The target is an archaeal CRM domain-containing protein, possibly a single domain of it.

Target sequence: MLEVWQCTSFWWRPKASSPSARWPTMSTIPQHILRQAKSRDFRPSVRIGKAGLSETVLEEIRQQLQSRDLVKIKVNKGLFEREQRGEVWNYLAENTGSTLVLQRGNIGVLWRR

Starting minibinder: FMRFIRRILRRIRENPQNPDVLDDLINELNDYMERLRDRRDAAGSSGERRDIDRMIIIVDMILDFIDRLQ

Computed backbone of the complex, before any changes:
């Protein structure tokens, strides 16, 4: 009996399969934030046009996040392909210190947290 | 308004899993929603505002439905 089975497969771990699996989620978004982000009265206040993801746009978003918990952003039609927009939203969130809480086509909502 | 909604729902029914079609529909609905909000802001009567609010609710429900398809 020379074999000692050690479950030390450290290079790969499947997702936790416990009944009460607590995902290490990067964001737990409060329900009231989700409701505000989906509010029918909530209109875009930042527009991203042909200047793209400029420093000016980033600073405008940062300034609005100083006075508001949520900022709704509209990207002009045709500026990015559908496949690129996920990365665009992540870039904006990372560079403004915020969290993406809603994504619907060319519309996204950032949360100050 | 109802012709627009029927056209949107038909395109969803015909293309329920086509991500390019659904993306186009979301953007059409987003644009229509902004026009409805503009009309509501300019509305001169509470009856007109109430009618526009009902339209906004319907568009919002379709957006939520598309979210669940994806």
């Amino acid at each position: 009996m020379l074999e000692v089975w050690q479950c030390t497969s450290f290079w790969w771990r499947p997702k936790a399969s416990s009944p009460s699996a607590r995902w290490p989620t990067m964001s737990t978004i409060p329900q009231h934030i989700l409701r505000q982000a989906k509010s029918r009265d909530f209109r875009p206040s930042v527009r991203i046009g042909k200047a793209g993801l400029s420093e000016t746009v980033l600073e405008e978003i940062r300034q609005q996040l100083q006075s508001r918990d949520l900022v709704k952003i509209k990207v002009n039609k045709g500026l990015f392909e559908r496949e690129q927009r996920g990365e665009v939203w992540n870039y904006l969130a990372e560079n403004t210190g915020s969290t993406l809480v809603l994504q619907r086509g060319n519309i996204g909502v950032l949360w100050r947290r | 308004f109802m012709r627009f909604i029927r056209r949107i729902l038909r395109r969803i029914r015909e293309n329920p899993q086509n991500p390019d079609v659904l993306d186009d529909l979301i953007n059409e609905l987003n644009d229509y929603m902004e026009r409805l909000r503009d009309r509501r802001d300019a509305a001169g009567s509470s009856g007109e505002r109430r009618d526009i609010d009902r339209m906004i609710i319907i568009v919002d429900m379709i957006l939520d439905f598309i979210d669940r398809l994806q």

All structures and binding changes here are computed by a model that assesses predicted interfaces, and none is measured.

The first mutant is D67A. Binder D67, on helix 3, rests against R104 on a target strand and forms a salt bridge with it. With D67A, the binder is predicted to grip the target worse. A67 makes no lasting contact, and new interactions elsewhere apparently cannot replace the carboxylate. The starting design remains the parent.

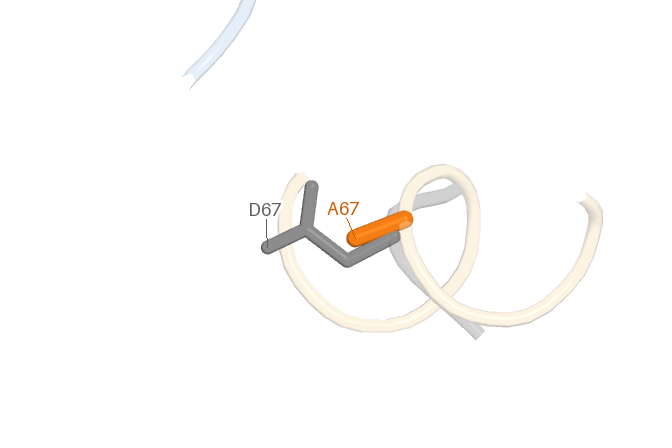
D67A, with the old binder overlaid on the new pose and no target residue near enough to draw; close-ups show old side chains in gray, new ones in orange and target residues in blue. Here and below, any dashes link polar atoms that lie close in one sampled model; only those that persist from model to model count as bonds in the text.

E34L changes a helix 2 glutamate that pairs with R43 and touches P44 in a target loop. With this mutation, the predicted affinity falls sharply. The model cannot place the mutant reliably, so its contacts are unknown. A hydrophobic side chain probably suits this positively charged patch poorly.

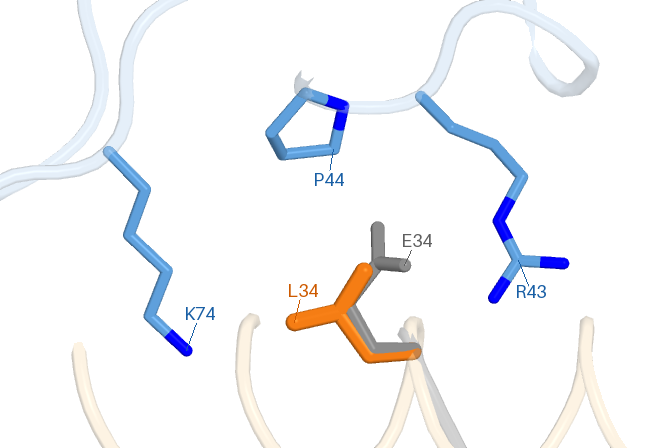
E34L overlaid on the parent's pose, with target R43, P44 and K74.

P19W replaces a helix 2 proline lying against R82 on a target helix. Introduced into the binder, it gives a compromised predicted affinity. W19 only grazes R82, which suggests that the large ring finds no useful surface here.

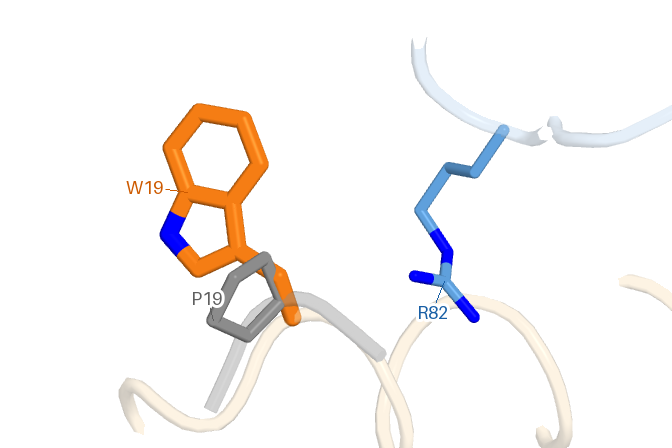
P19W beside target R82.

D41G removes a helix 2 aspartate that pairs with target R43. The mutant is expected to grip the target worse. G41 has no persistent contact, and the neighboring salt bridge from binder R40 to target D41 also disappears. The lost charge pairs are a likely cause, and glycine may loosen the helix too.

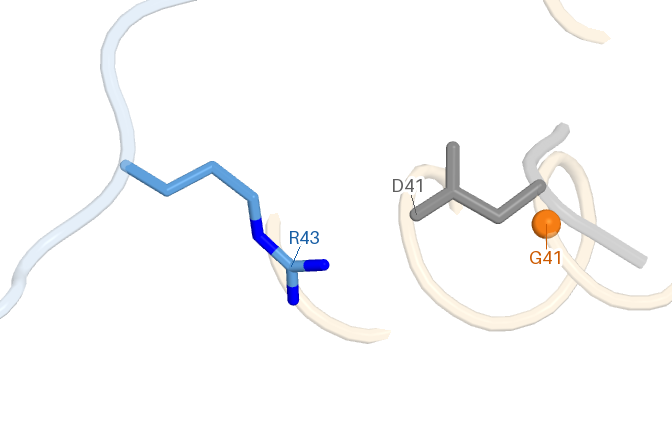
D41G beside target R43.

P19A+D60E changes the proline against target R82 and a helix 3 aspartate that bridges target R40 and R104. With this pair, the predicted affinity stays about where it was. A19 still touches R82, while E60 keeps the bridge to R104 but leaves target R40. Either both changes are tolerated or their effects cancel, and neither is carried forward.

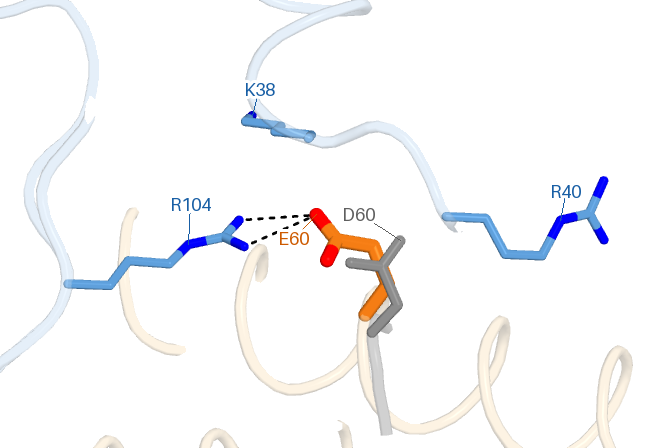
D60E with target K38, R40 and R104.

D23Q+E34Y alters two helix 2 acids: D23 touches target R82 and pairs with R85, and E34 pairs with target R43. Together the mutations give a severely compromised predicted affinity. No trustworthy pose emerges. Removing negative charge opposite these arginines is a plausible cause, but the effects cannot be separated.

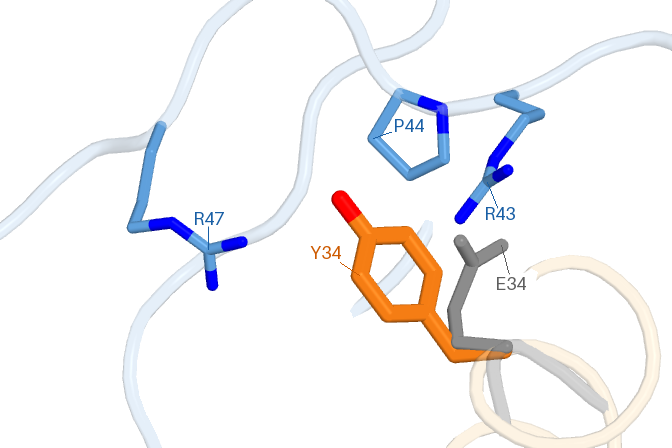
E34Y overlaid on the parent's pose, with target R43, P44 and R47.

In D20P+D67Y, the helix 2 residue D20 pairs with target R82 while sitting near the like-charged E83, and D67 pairs with target R104. This mutant is predicted to grip the target far worse. Its placement is uncertain. Both acids are gone, and a proline directly after binder P19 may distort the helix, so either mutation could be responsible.

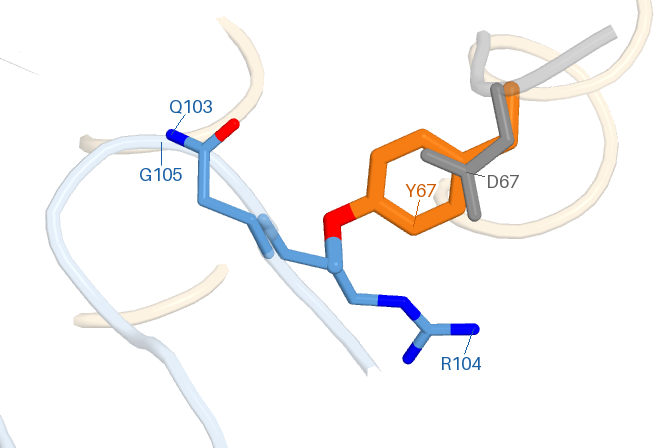
D67Y with target Q103, R104 and G105.

N27F replaces a helix 2 asparagine that touches N106 in a target loop and hydrogen-bonds to its backbone. With N27F, the computed affinity falls. The ring reaches target N76, K77 and N106, but cannot make the hydrogen bond, and binder D67 lies less closely against target R104. Broader contact seems a poor trade for a specific polar bond.

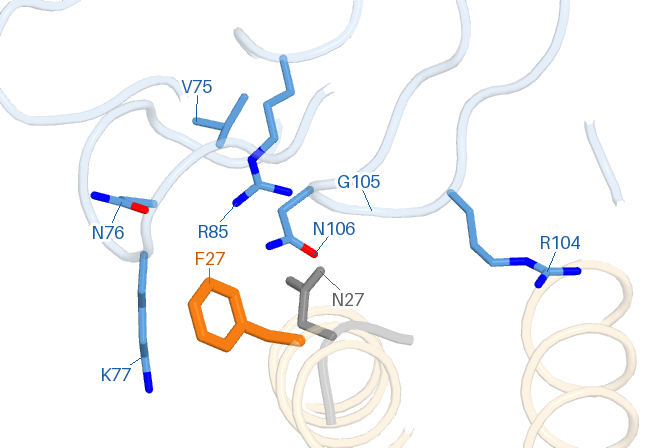
N27F among target residues including N76, K77 and N106.

R40E reverses the charge of binder R40, on helix 2, which pairs with target D41. The resulting affinity is predicted to be compromised. E40 holds no target residue, probably because the aspartate now repels it. Binder E34 also shifts from target R43 to R47 and K74, and binder D64 loses its bridge to target R104.

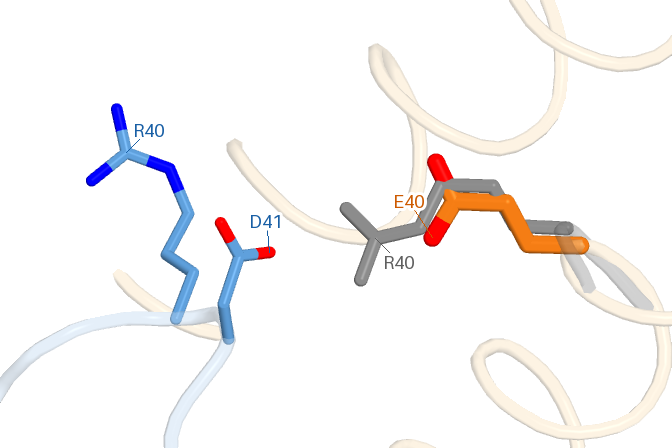
Binder mutation R40E with target R40 and D41.

D23G+D67E changes the acid facing target R82 and R85 and the acid facing target R104. With both, the binder is expected to grip the target much worse. E67 keeps its salt bridge, but G23 hardly reaches R82, and binder P19 loses that arginine too. Stripping the side chain from position 23 may unseat this end of helix 2, although D67E could contribute.

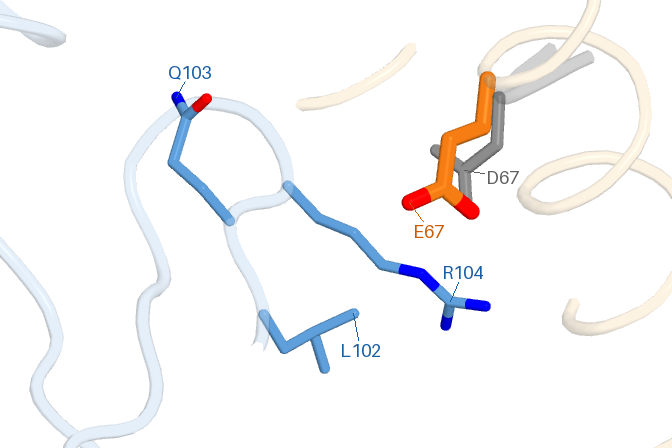
D67E with target L102, Q103 and R104.

D64E lengthens a helix 3 acid that pairs with target R104. With D64E, the predicted affinity rises. E64 keeps R104 and adds a salt bridge to K38 on a target helix. The extra methylene likely lets the carboxylate reach both positive groups. This mutant becomes the parent.

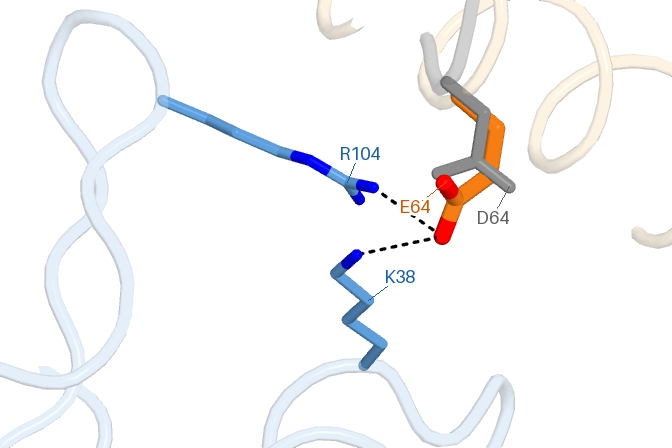
D64E with target K38 and R104.

L63Y replaces a helix 3 leucine resting against target R104. In the new parent, it gives a badly compromised predicted affinity. Y63 still contacts R104, but binder D60 lets go of target R40, and binder D67 loses its bridge to R104. The larger ring seems to disturb the acids around it.

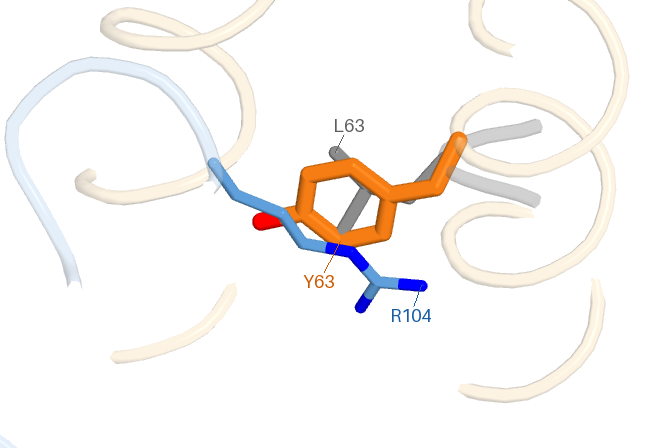
L63Y beside target R104.

N27D+I56K changes the asparagine bonded to the target N106 backbone and a helix 3 isoleucine lying against target R40. This mutant is predicted to grip the target worse. D27 keeps the hydrogen bond and pairs with target R85, while K56 keeps the R40 contact and pairs with target D41. However, binder D23 loses R85 and binder E34 loses target R43. The new salt bridges may come at the expense of existing ones, and neither mutation can be singled out.

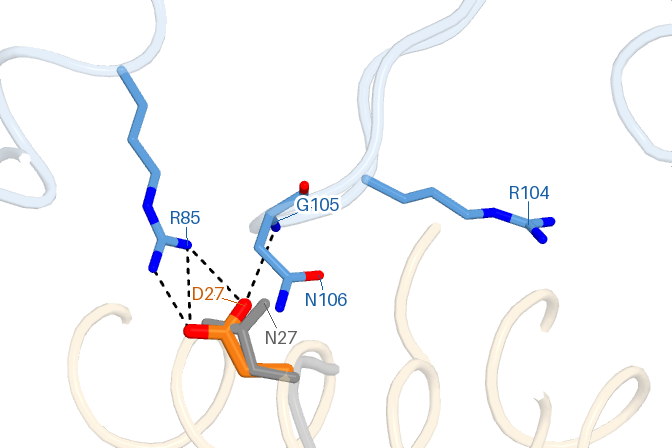
N27D with target R85, R104, G105 and N106.

D67E, now alone, lengthens the aspartate paired with target R104. The modelled affinity falls. E67 lies against R104 and keeps the salt bridge, but binder E64 loses target K38. Together with D67A, this suggests that position 67 needs both the charge and the short reach of aspartate.

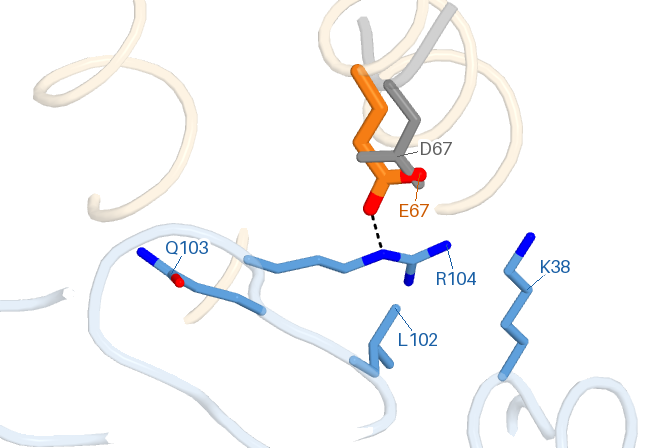
D67E with target K38, L102, Q103 and R104.

I12V+D23F combines a helix 1 position that has no regular target contact with the aspartate facing target R82 and R85. Introduced together, they give an improved predicted affinity. V12 stays off the interface, while F23 lies against target R85 and G105. Binder D20 settles against target R82 and no longer sits close to E83, and binder N27 gains target G105, though P19 and E34 lose some contact. An aromatic ring against an arginine and an exposed glycine plausibly outweighs the lost salt bridge, but neither mutation is tested alone. Both enter the parent.

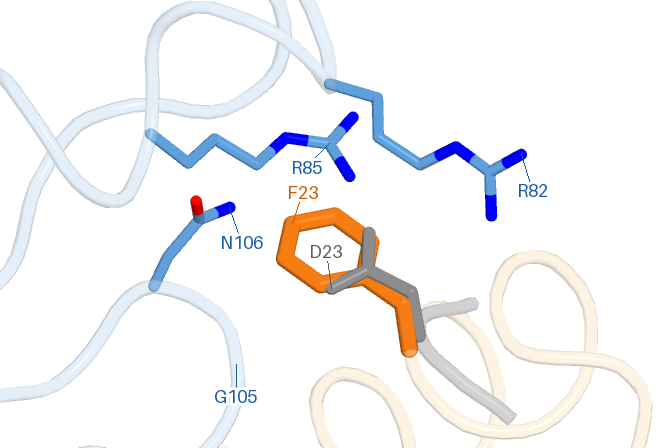
D23F with target R82, R85, G105 and N106.

L63Y is tried in this parent, where the leucine only brushes target R104. The binder is predicted to grip the target far worse. Y63 makes fuller contact with R104, yet binder D60 again loses target R40, and binder D20 lies less closely against target R82. The repeated loss at D60 supports the idea that tyrosine is too bulky here.

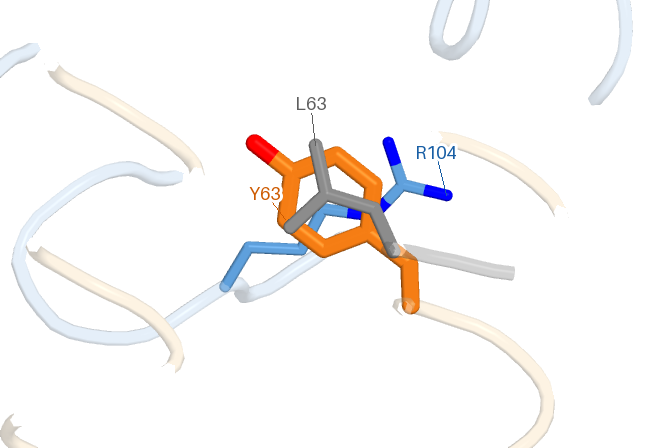
L63Y next to target R104.

I56M replaces the isoleucine against target R40. With I56M, the predicted affinity rises. M56 touches the same arginine, and the only other change is looser contact between binder D67 and target R104, so the contacts do not explain the gain. Flexible, unbranched methionine may fit better along the arginine's carbon chain. I56M joins the parent.

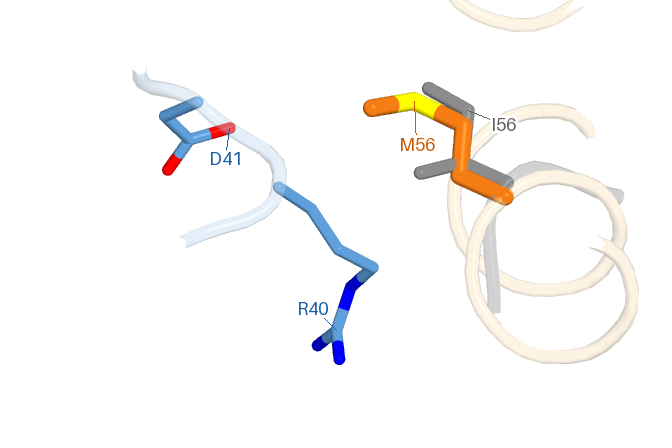
I56M with target R40 and D41.

E34M+I57V changes E34, which in this parent only skims target R43 and P44, and the helix 3 residue I57, which rests against target R40. The pair gives a severely compromised predicted affinity. The model finds no dependable pose. Every uncharged replacement at position 34 shares this result, so the glutamate's charge may matter even without a close salt bridge, though I57V may also contribute. The parent is unchanged.

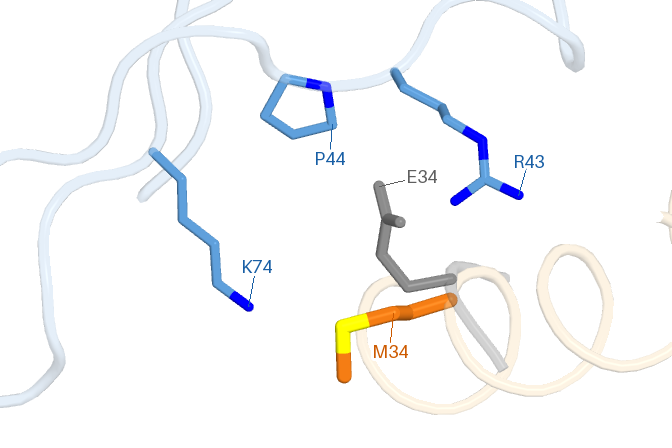
E34M overlaid on the parent's pose, with target R43, P44 and K74.

The best design overall carries I12V+D23F+I56M+D64E. It is predicted to bind far better than the starting design, and its interface is modelled with confidence.

Final minibinder: FMRFIRRILRRVRENPQNPDVLFDLINELNDYMERLRDRRDAAGSSGERRDIDRMMIIVDMILEFIDRLQ

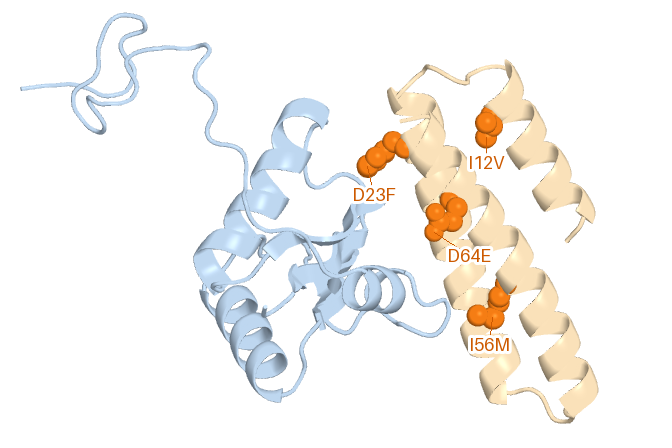
The final complex, with the target in pale blue, the binder in pale orange and the side chains that differ from the start as orange spheres.

Against this positively charged surface, the predictions favor a binder that presents acids of the right length along helices 2 and 3. Around target K38, R40 and R104, they favor glutamate at binder position 64 and aspartate at 67, with an acid at 60. Target R43 is met by binder D38 and D41, and E34 is best retained nearby. Binder D20 and D31 pair with target R82 and K74, while binder R40 supplies a positive partner for target D41.

Between these charges, the favored design uses binder N27, N30 and R37 to hydrogen-bond to the target backbone. Its nonpolar side chains lie against target arginines: M56 and I57 against R40, I26 and L63 against R104, and F23, tested only alongside I12V, against R85.

The predictions disfavor uncharged residues at binder position 34, glycine at 41, a reversed charge at 40, and alanine or glutamate at 67. They also disfavor the aromatic rings tried at 19, 27 and 63, where added bulk tends to cost an existing contact.